Q: The target is a protein with a uracil-DNA glycosylase-like domain, from a viral metagenome.

Target sequence: MDKILENVNIGWSPFFKKYSDDLNLILETINYNDTVYPPKDKLFRALFYFSPQEIKLVILGQDPYISSYDGIPQACGLSFSVPECHKLIPPSLKNIFKEIKNCYPDYEIPNNGCLERWANNEKILLLNASLTVNDGKSNSHAFIWSKFTDNLIKFISENNEGTLFLLMGNFAINKEKLVSDKHKIFKTVHPSPLSAFRGFFGSKIFLKINEYLIENNLEPIKW

Starting design, an 87-residue minibinder: MSERERRFLELLRDLVRAVKAVAEKLREYGGSLSDYGGADVDESAGYAEQIRRIYEAYQVFKRNGYLDSYSIIEFREAFEELLELYN

Predicted starting complex, target first:
Amino acid sequence: MDKILENVNIGWSPFFKKYSDDLNLILETINYNDTVYPPKDKLFRALFYFSPQEIKLVILGQDPYISSYDGIPQACGLSFSVPECHKLIPPSLKNIFKEIKNCYPDYEIPNNGCLERWANNEKILLLNASLTVNDGKSNSHAFIWSKFTDNLIKFISENNEGTLFLLMGNFAINKEKLVSDKHKIFKTVHPSPLSAFRGFFGSKIFLKINEYLIENNLEPIKW
Amino acid sequence: MSERERRFLELLRDLVRAVKAVAEKLREYGGSLSDYGGADVDESAGYAEQIRRIYEAYQVFKRNGYLDSYSIIEFREAFEELLELYN
Repeated sequence: MDKILENVNIGWSPFFKKYSDDLNLILETINYNDTVYPPKDKLFRALFYFSPQEIKLVILGQDPYISSYDGIPQACGLSFSVPECHKLIPPSLKNIFKEIKNCYPDYEIPNNGCLERWANNEKILLLNASLTVNDGKSNSHAFIWSKFTDNLIKFISENNEGTLFLLMGNFAINKEKLVSDKHKIFKTVHPSPLSAFRGFFGSKIFLKINEYLIENNLEPIKW
Repeated sequence: MSERERRFLELLRDLVRAVKAVAEKLREYGGSLSDYGGADVDESAGYAEQIRRIYEAYQVFKRNGYLDSYSIIEFREAFEELLELYN
């Protein structure tokens, strides 16, 4: 327990204290090994960079990537993100970058898919609803994590005001019910290759988020 | 055209478009579907051939980490519905 929480920002301690028994049961059920992603030291990486109260935007993903390259898992503890050393930018993340460029013509699409700057500098919570996955088996731990991460979202909602939530696709949108009306919710179609052309491209969602921030005298996100 | 036929054609076009989009990204990294045992979808081919090519491309994308879990599940469900409508 203490090792897995070692790098978690101290502001999350009330949440982990309350749900420590649930987390212990989850970890016992998973029986972590080299075929479980992300690596154990990155399990809670989304919570390393800020306290709950510092969150500007929550981006909710479903579960971690199921593959690795050269022995390094794509799943890195941040939703949608891949390690900087990986040259492949996953298609959903590439579509996100393309829509940001639609919003900002001078935007330079990144050379890699590492989103650490979004977490660290922009205070974006890059959270998956399932925090682990078995190699090659999409959604294999969804049942195990669902209650725990629902409680995490509720904890964020109850302990903040005016947090922004970006919910992309039906899975994430269904979590809207966990978020109180004190927060701002942005919804759009999922950026996946199958769905992106059905409303994700052209949504201008990244511009709309920044327009809201500016209207409310907050610093815009540097995507 | 029946509702079933309309839905089949809609799914087929969505799946073909998605396969082509991912294949284009694969080519940006210097690869091709044929390098991994797949082939491009030929939209002038019969439906059975298109369906086969879609499945083969999907398996390549999944095996090689080109799809996130949302995309994998979404594609599988769409493909299963496509097969149901075809049969």

How does this design sit on the target?

A: All structures and binding effects here are computed predictions, with no experimental measurement behind them. The binder's first helix lies along the target's Pro193, Leu194 and Phe197 and continues past Pro91 to Leu88. The loop before its third helix meets the target's Tyr65, Gln74 and Ser92, and the third helix itself reaches the target's Asp63, Ser138 and Ser192. Each new design is compared with the parent, the best design up to that point.

Q: The binder's Ala18, in the first helix, rests against the target's Pro193 and Leu194. What does A18R do?

A: It is predicted to be severely damaging, and the binder can no longer be placed reliably. A long, charged side chain probably cannot fit where a methyl group meets a nonpolar surface.

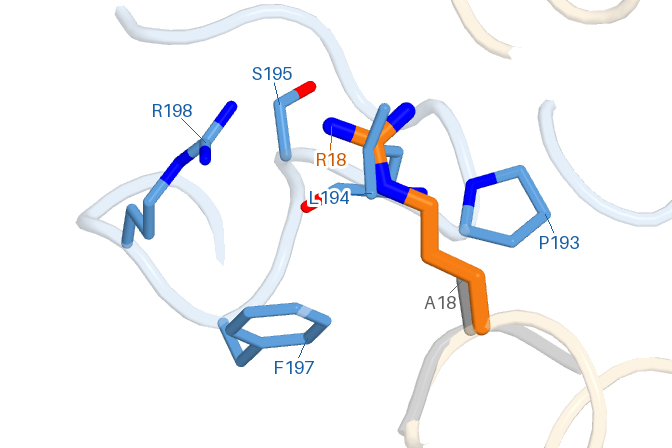
A18R overlaid on the parent's pose near the target's Pro193, Leu194 and Phe197, with the old side chain gray, the new one orange and target residues blue. Here and below, any dashes link polar atoms that lie close in one sampled model; only those that persist from model to model count as bonds in the text.

Q: What about G31L, at a binder loop glycine with no consistent contact with the target?

A: This design ranks higher and becomes the parent. The leucine makes no lasting contact either, though the binder's Tyr70 gains a hydrogen bond to the backbone of the target's Asn170. The effect may be indirect, perhaps through a less flexible loop.

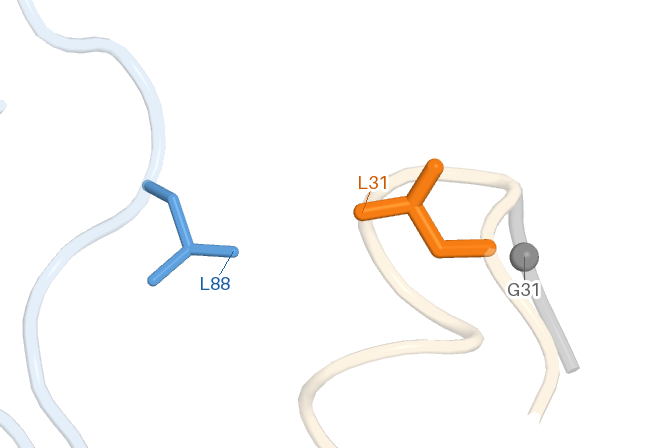
G31L, shown with the target's Leu88.

Q: Lys62, in the binder's second helix, only grazes the target's Ile66 and Ser67. How does K62A fare?

A: The mutation is predicted to be neutral and is not kept. Alanine brushes the same residues, so the lysine's length and charge seem to contribute little.

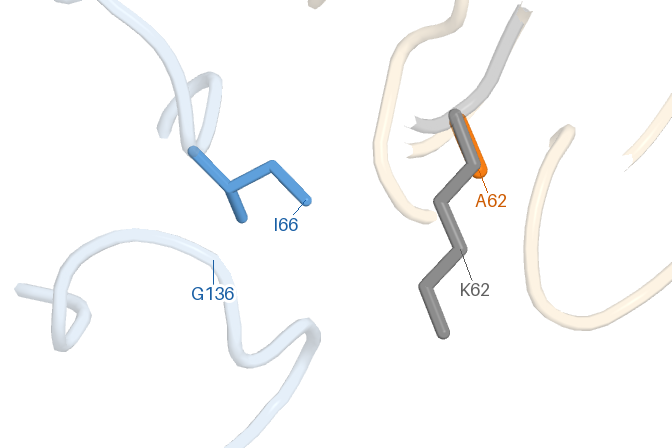
K62A, with the target's Ile66 and Gly136.

Q: The binder's Lys25, in the first helix, lies against the target's Pro91 and Lys94, close to Lys98. What happens with K25Q?

A: It is predicted to improve binding, and it joins G31L in the parent. Glutamine still meets the target's Pro91 and Lys94, and the likely gain is the removal of a positive charge beside the target's lysines. The binder's Tyr29 loses contact with the target's Lys87, and the recently gained bond to Asn170 disappears, so that bond seems dispensable.

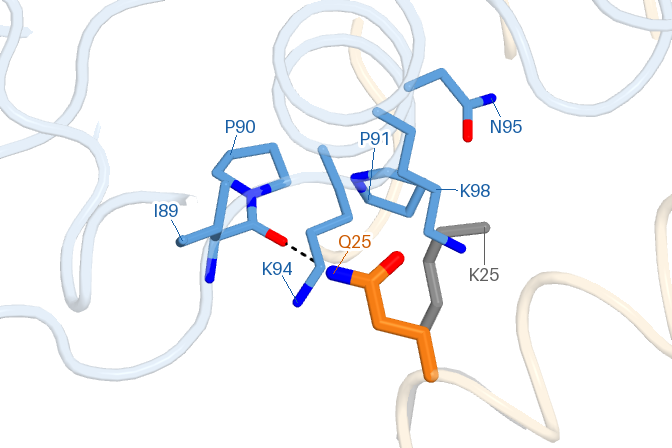
K25Q among the target's Pro91, Lys94, Asn95 and Lys98.

Q: In K62E/D68W, the binder's Lys62 skims the target's Ser67, while its loop residue Asp68 touches the target's Tyr65 and hydrogen-bonds to Ser92. What is the result?

A: The pair is predicted to be strongly deleterious, leaving no dependable binding pose. Swapping a small hydrogen-bonding acid for a bulky ring is the more obvious suspect, but this design cannot separate the two mutations.

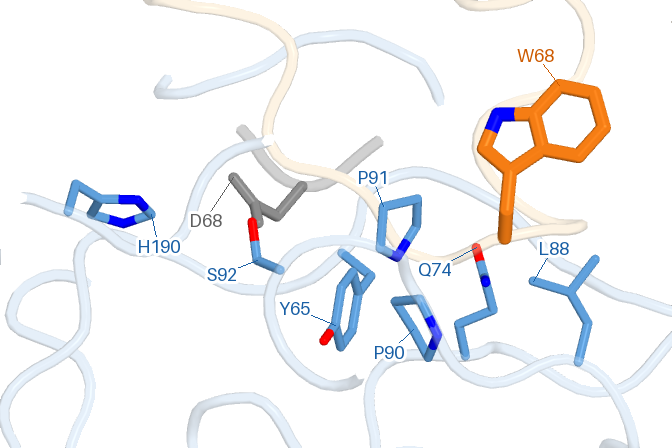
D68W superimposed on the parent's pose, with the target's Tyr65, Ser92 and His190.

Q: And E28D/I73L? The binder's Glu28, in the first helix, forms a salt bridge with the target's Lys94, and its Ile73, in the third, contacts the target's Ser138 and Asn139.

A: Together they are predicted to be tolerated, without any gain, so the parent stays. The shorter aspartate loses the salt bridge, while leucine keeps the isoleucine's partners. The binder's Ser69 adds a hydrogen bond to the backbone of the target's Asn139, and its Tyr70 meets the target's Ser192. Either the bridge matters little or these changes offset it.

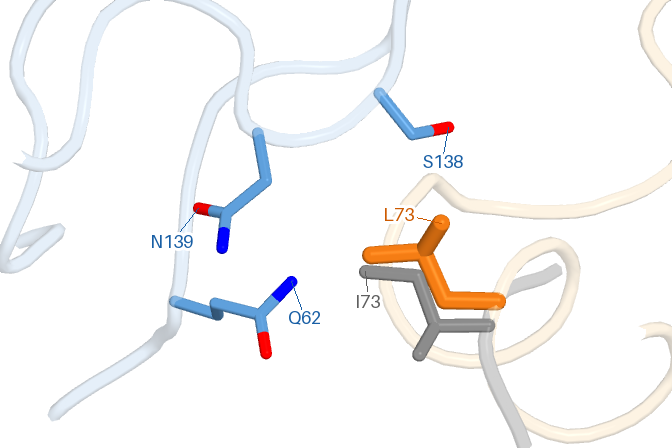
I73L beside the target's Ser138 and Asn139.

Q: In the parent, Glu74 on the binder's third helix hydrogen-bonds to the target's Ser192 and Ser195 and leans on Leu194. What does E74N do?

A: It ranks lower. Asparagine loses those hydrogen bonds and hardly reaches the target's Leu194. Nearby contacts shift too, with the binder's Ser71 trading the target's Ser92 for Ser192. The new side chain is probably too short to do the glutamate's job.

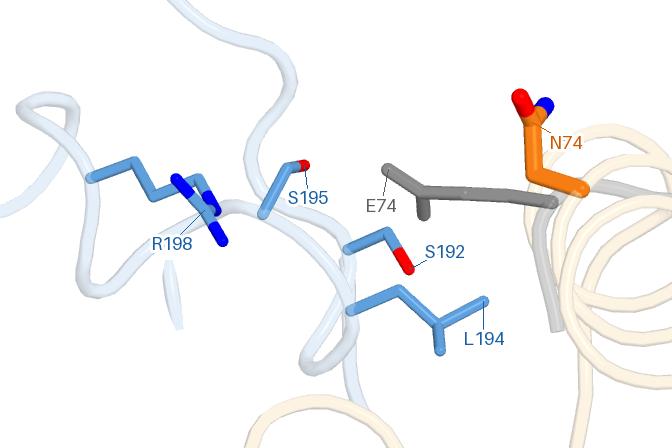
E74N, with the target's Ser192, Leu194 and Ser195.

Q: How about E74I, replacing that same serine-binding glutamate with a nonpolar side chain?

A: This is predicted to impair binding. Isoleucine keeps contact with the target's Leu194 but cannot hydrogen-bond to the serines, and the binder's Ser69 loses its bond to the target's Ser138. Nonpolar contact alone appears insufficient here.

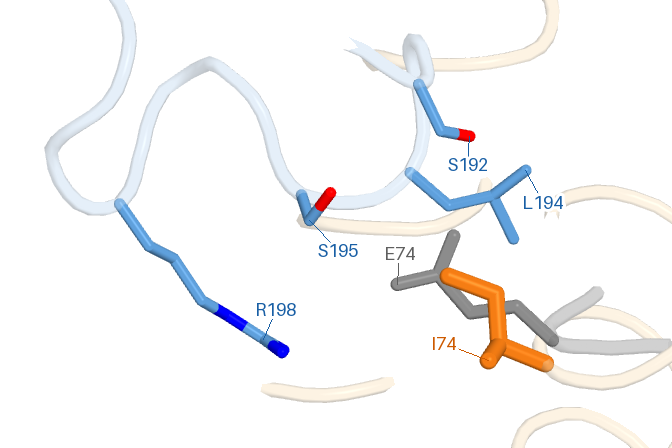
E74I, with the target's Ser192, Leu194 and Ser195.

Q: Asp14, in the binder's first helix, makes a salt bridge with the target's Arg198. What comes of D14Q?

A: The ranking is essentially unchanged, and the aspartate stays. Glutamine lies against the arginine without pairing charges, which suggests that this salt bridge is not essential.

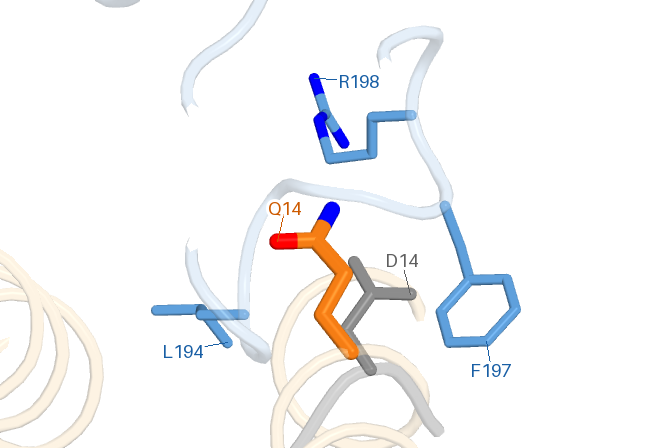
D14Q near the target's Phe197 and Arg198.

Q: What does A18Q do at the binder alanine facing the target's Pro193 and Leu194?

A: The design ranks far lower. Glutamine touches the same residues, and the binder's Tyr29 even gains contact with the target's Lys87, including a hydrogen bond to its backbone. The contacts alone do not explain the drop, but a larger, polar group plausibly suits this close nonpolar patch poorly.

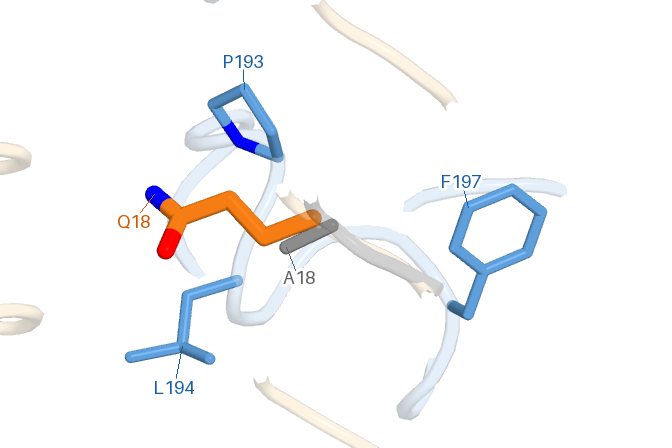
A18Q against the target's Pro193, Leu194 and Phe197.

Q: D68Q alters only the binder aspartate that sits against the target's Tyr65 and bonds to Ser92. How does it rank?

A: Much lower, with no trustworthy placement of the binder. Glutamine can form hydrogen bonds, but it is longer and uncharged, so the site may need the aspartate's compact shape, its charge or both.

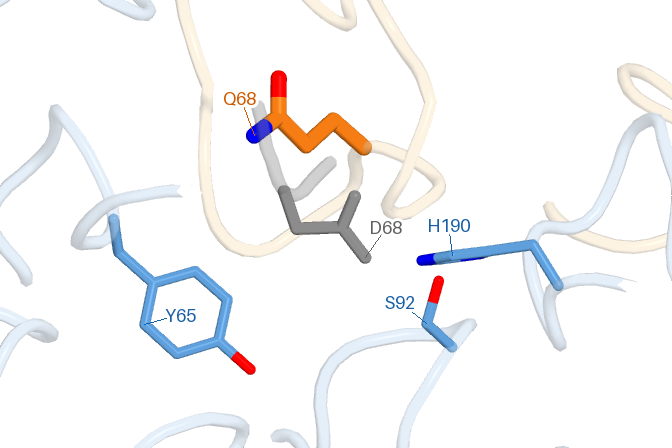
D68Q laid over the parent's pose, with the target's Tyr65, Ser92 and His190.

Q: Y29F/Y66Q changes binder tyrosines that both touch the target's Leu88. Tyr29, in the first helix, also hydrogen-bonds to the backbone of the target's Ile89, and Tyr66 is in a loop. What follows?

A: The combination is predicted to be neutral and is not carried forward. Phenylalanine loses the hydrogen bond but lies against the target's Lys87 and Leu88, while glutamine only skirts Leu88, Pro90 and Pro91. Neither tyrosine hydroxyl looks indispensable.

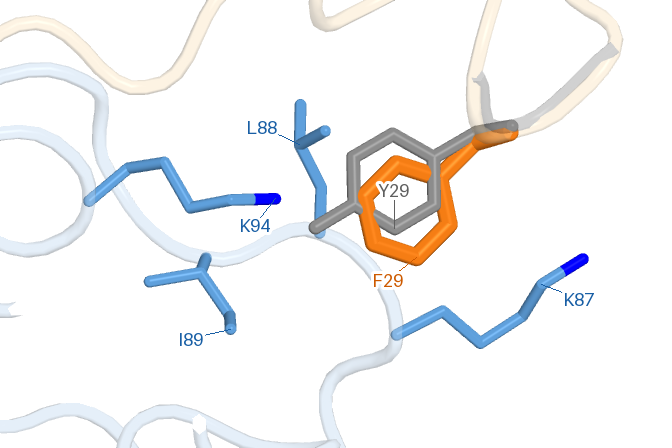
Y29F, with the target's Lys87, Leu88 and Ile89.

Q: With A18L, the binder's methyl group against the target's Pro193 and Leu194 becomes a larger hydrocarbon. What is predicted?

A: Leucine is predicted to destabilize the complex, though less than arginine or glutamine. It keeps both contacts, while the binder's Ile73 loses touch with the target's Ser138. Being nonpolar probably softens the penalty, but the extra bulk still seems to disturb the fit.

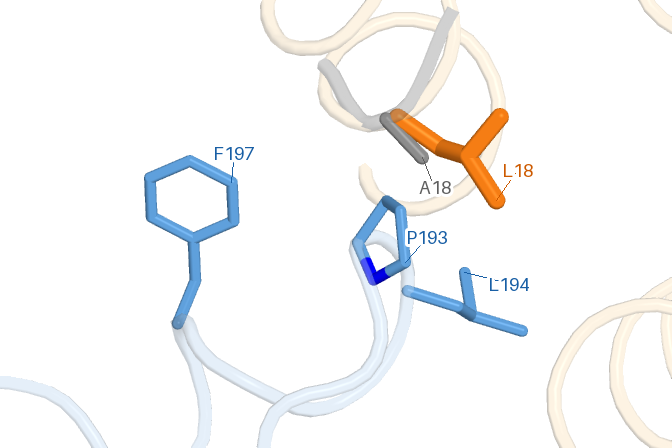
A18L against the target's Pro193, Leu194 and Phe197.

Q: A18V/L67R changes that alanine along with the binder's loop residue Leu67, which lightly touches the target's Pro193. How does it do?

A: It is predicted to impair binding severely, and no reliable pose emerges. Branched valine could crowd the helix contact, or arginine could disrupt the loop. Neither is tested alone, so the cause remains open.

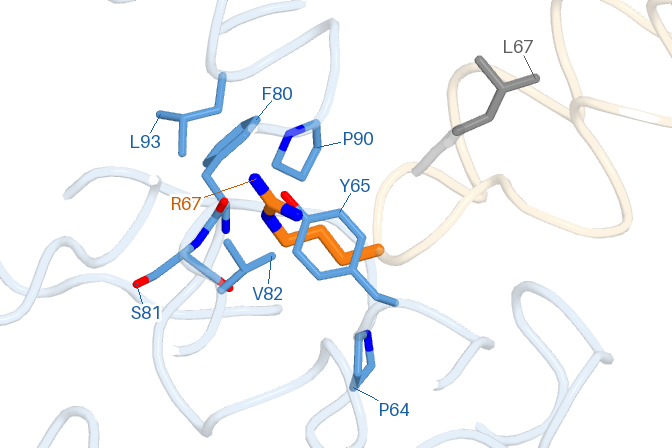
L67R overlaid on the parent's pose, with the target's Pro64, Tyr65, Phe80 and Pro90.

Q: In G38V/Y66F, the binder's Gly38 is a loop residue with no regular target contact, and its Tyr66 rests on the target's Leu88. What is the effect?

A: The pair is predicted to be advantageous, and both mutations enter the parent. Valine makes no persistent contact, and phenylalanine still rests on the target's Leu88, so the contacts do not account for the gain. A stiffer loop or a more nonpolar ring might help, but neither mutation can be credited individually.

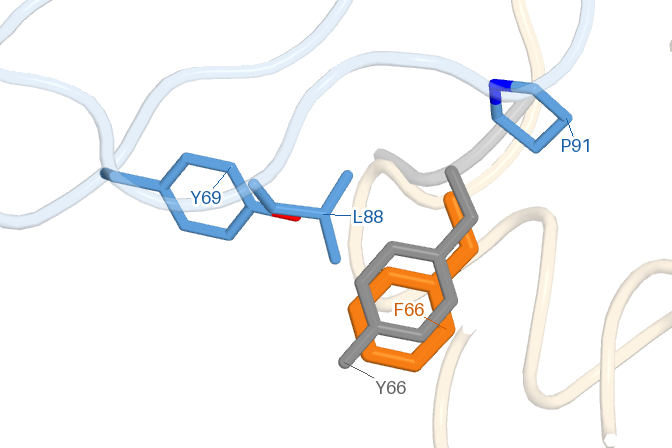
Y66F, with the target's Tyr69, Leu88 and Pro91.

Q: What about Y29F/E74D? The binder's Tyr29 now contacts the target's Lys87 and Leu88 and bonds to the Ile89 backbone. Its Glu74 bonds to the target's Ser192 and Ser195 and touches Leu194.

A: This design ranks lower. Phenylalanine keeps the ring contacts but loses the hydrogen bond. Aspartate holds on to the target's Ser192 and Leu194 but misses Ser195. Y29F was tolerated in another pairing, and the other Glu74 replacements also lose the Ser195 bond, so the shortened acid is the likelier cause, though it is not isolated.

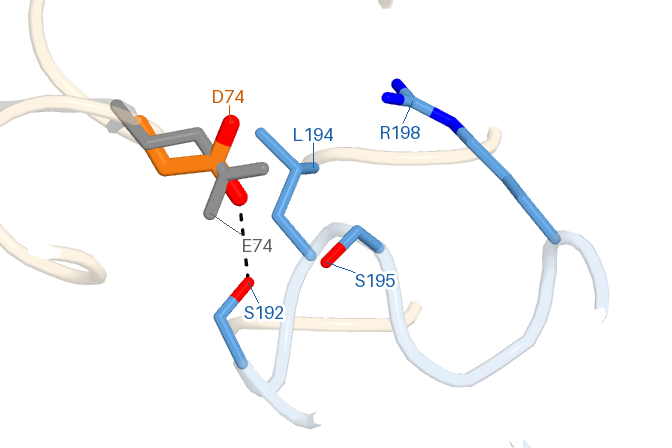
E74D, with the target's Ser192, Leu194 and Ser195.

Q: In the current parent, the binder's Gln25 touches the target's Pro91 and Lys94 and hydrogen-bonds to Asn95. What does Q25W do?

A: It is predicted to be tolerated, with no advantage, so glutamine stays. Tryptophan spreads across the target's Leu88 through Pro91 as well as Lys94, and its hydrogen bond goes to the Ile89 backbone instead. Among other shifts, the binder's Val22 loses the target's Pro91 and its Phe66 loses the target's Leu88. The large ring seems to take over its neighbors' contacts more than add to them.

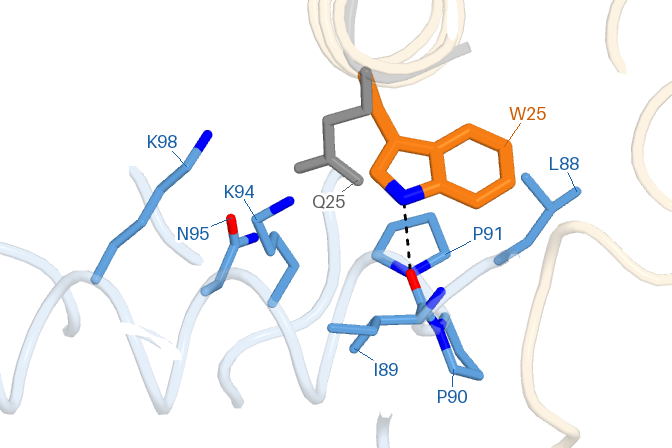
Q25W, with the target's Leu88, Ile89, Pro90, Pro91 and Lys94.

Q: And D68H, at the binder aspartate that meets the target's Tyr65 and hydrogen-bonds to Ser92?

A: Histidine is predicted to be highly deleterious. It contacts the target's Tyr65 and Phe80 but loses the Ser92 bond, and the binder's Ser69 lets go of the target's Ser138. As with glutamine and tryptophan, a larger side chain without the negative charge appears unable to stand in for aspartate.

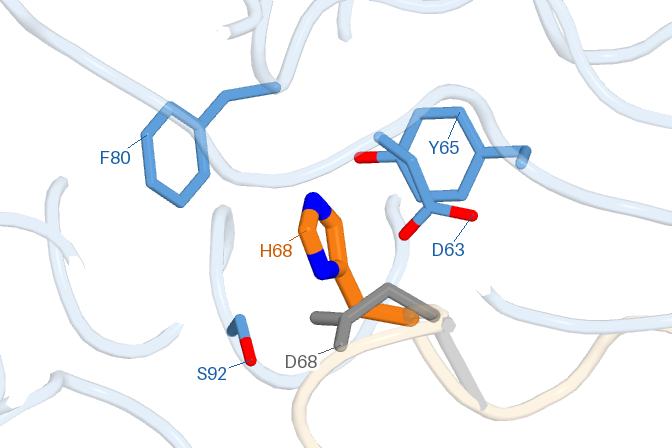
D68H among the target's Asp63, Tyr65, Phe80 and Ser92.

Q: Which design is best overall?

A: The one carrying K25Q/G31L/G38V/Y66F, which ranks far higher than the start and has a confidently predicted interface.

Its sequence: MSERERRFLELLRDLVRAVKAVAEQLREYGLSLSDYGVADVDESAGYAEQIRRIYEAYQVFKRNGFLDSYSIIEFREAFEELLELYN

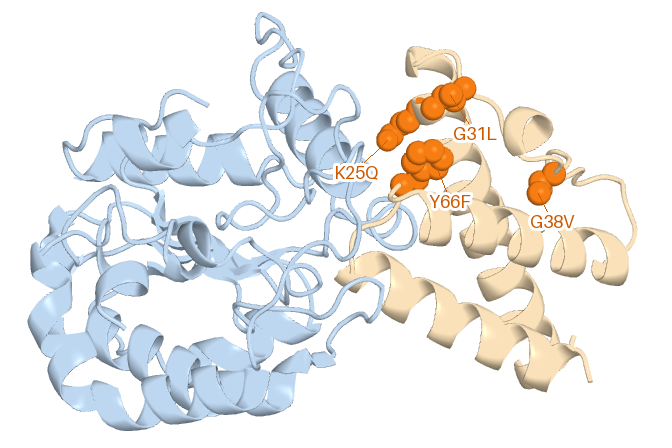
The final complex, with the target pale blue, the binder pale orange and the side chains that differ from the start as orange spheres.

Q: What does this target want from a binder?

A: The predictions favor a small residue, alanine, at binder position 18 against the target's Pro193 and Leu194. They favor aspartate at binder position 68, beside the target's Tyr65 and Ser92, and glutamate at 74, long enough to reach both Ser192 and Ser195 on the target. Binder position 25 does better uncharged than as lysine near the target's Lys94 and Lys98.

The best design also sets aromatic rings at binder positions 29 and 66 against the target's Leu88, although 66 seems less demanding. Its Leu31 and Val38 replace loop glycines, and any benefit from them is probably indirect. The binder's Asp14 and Lys62 appear replaceable. The predictions argue most strongly against enlarging binder positions 18 or 68, and also against shortening Glu74 or making it nonpolar.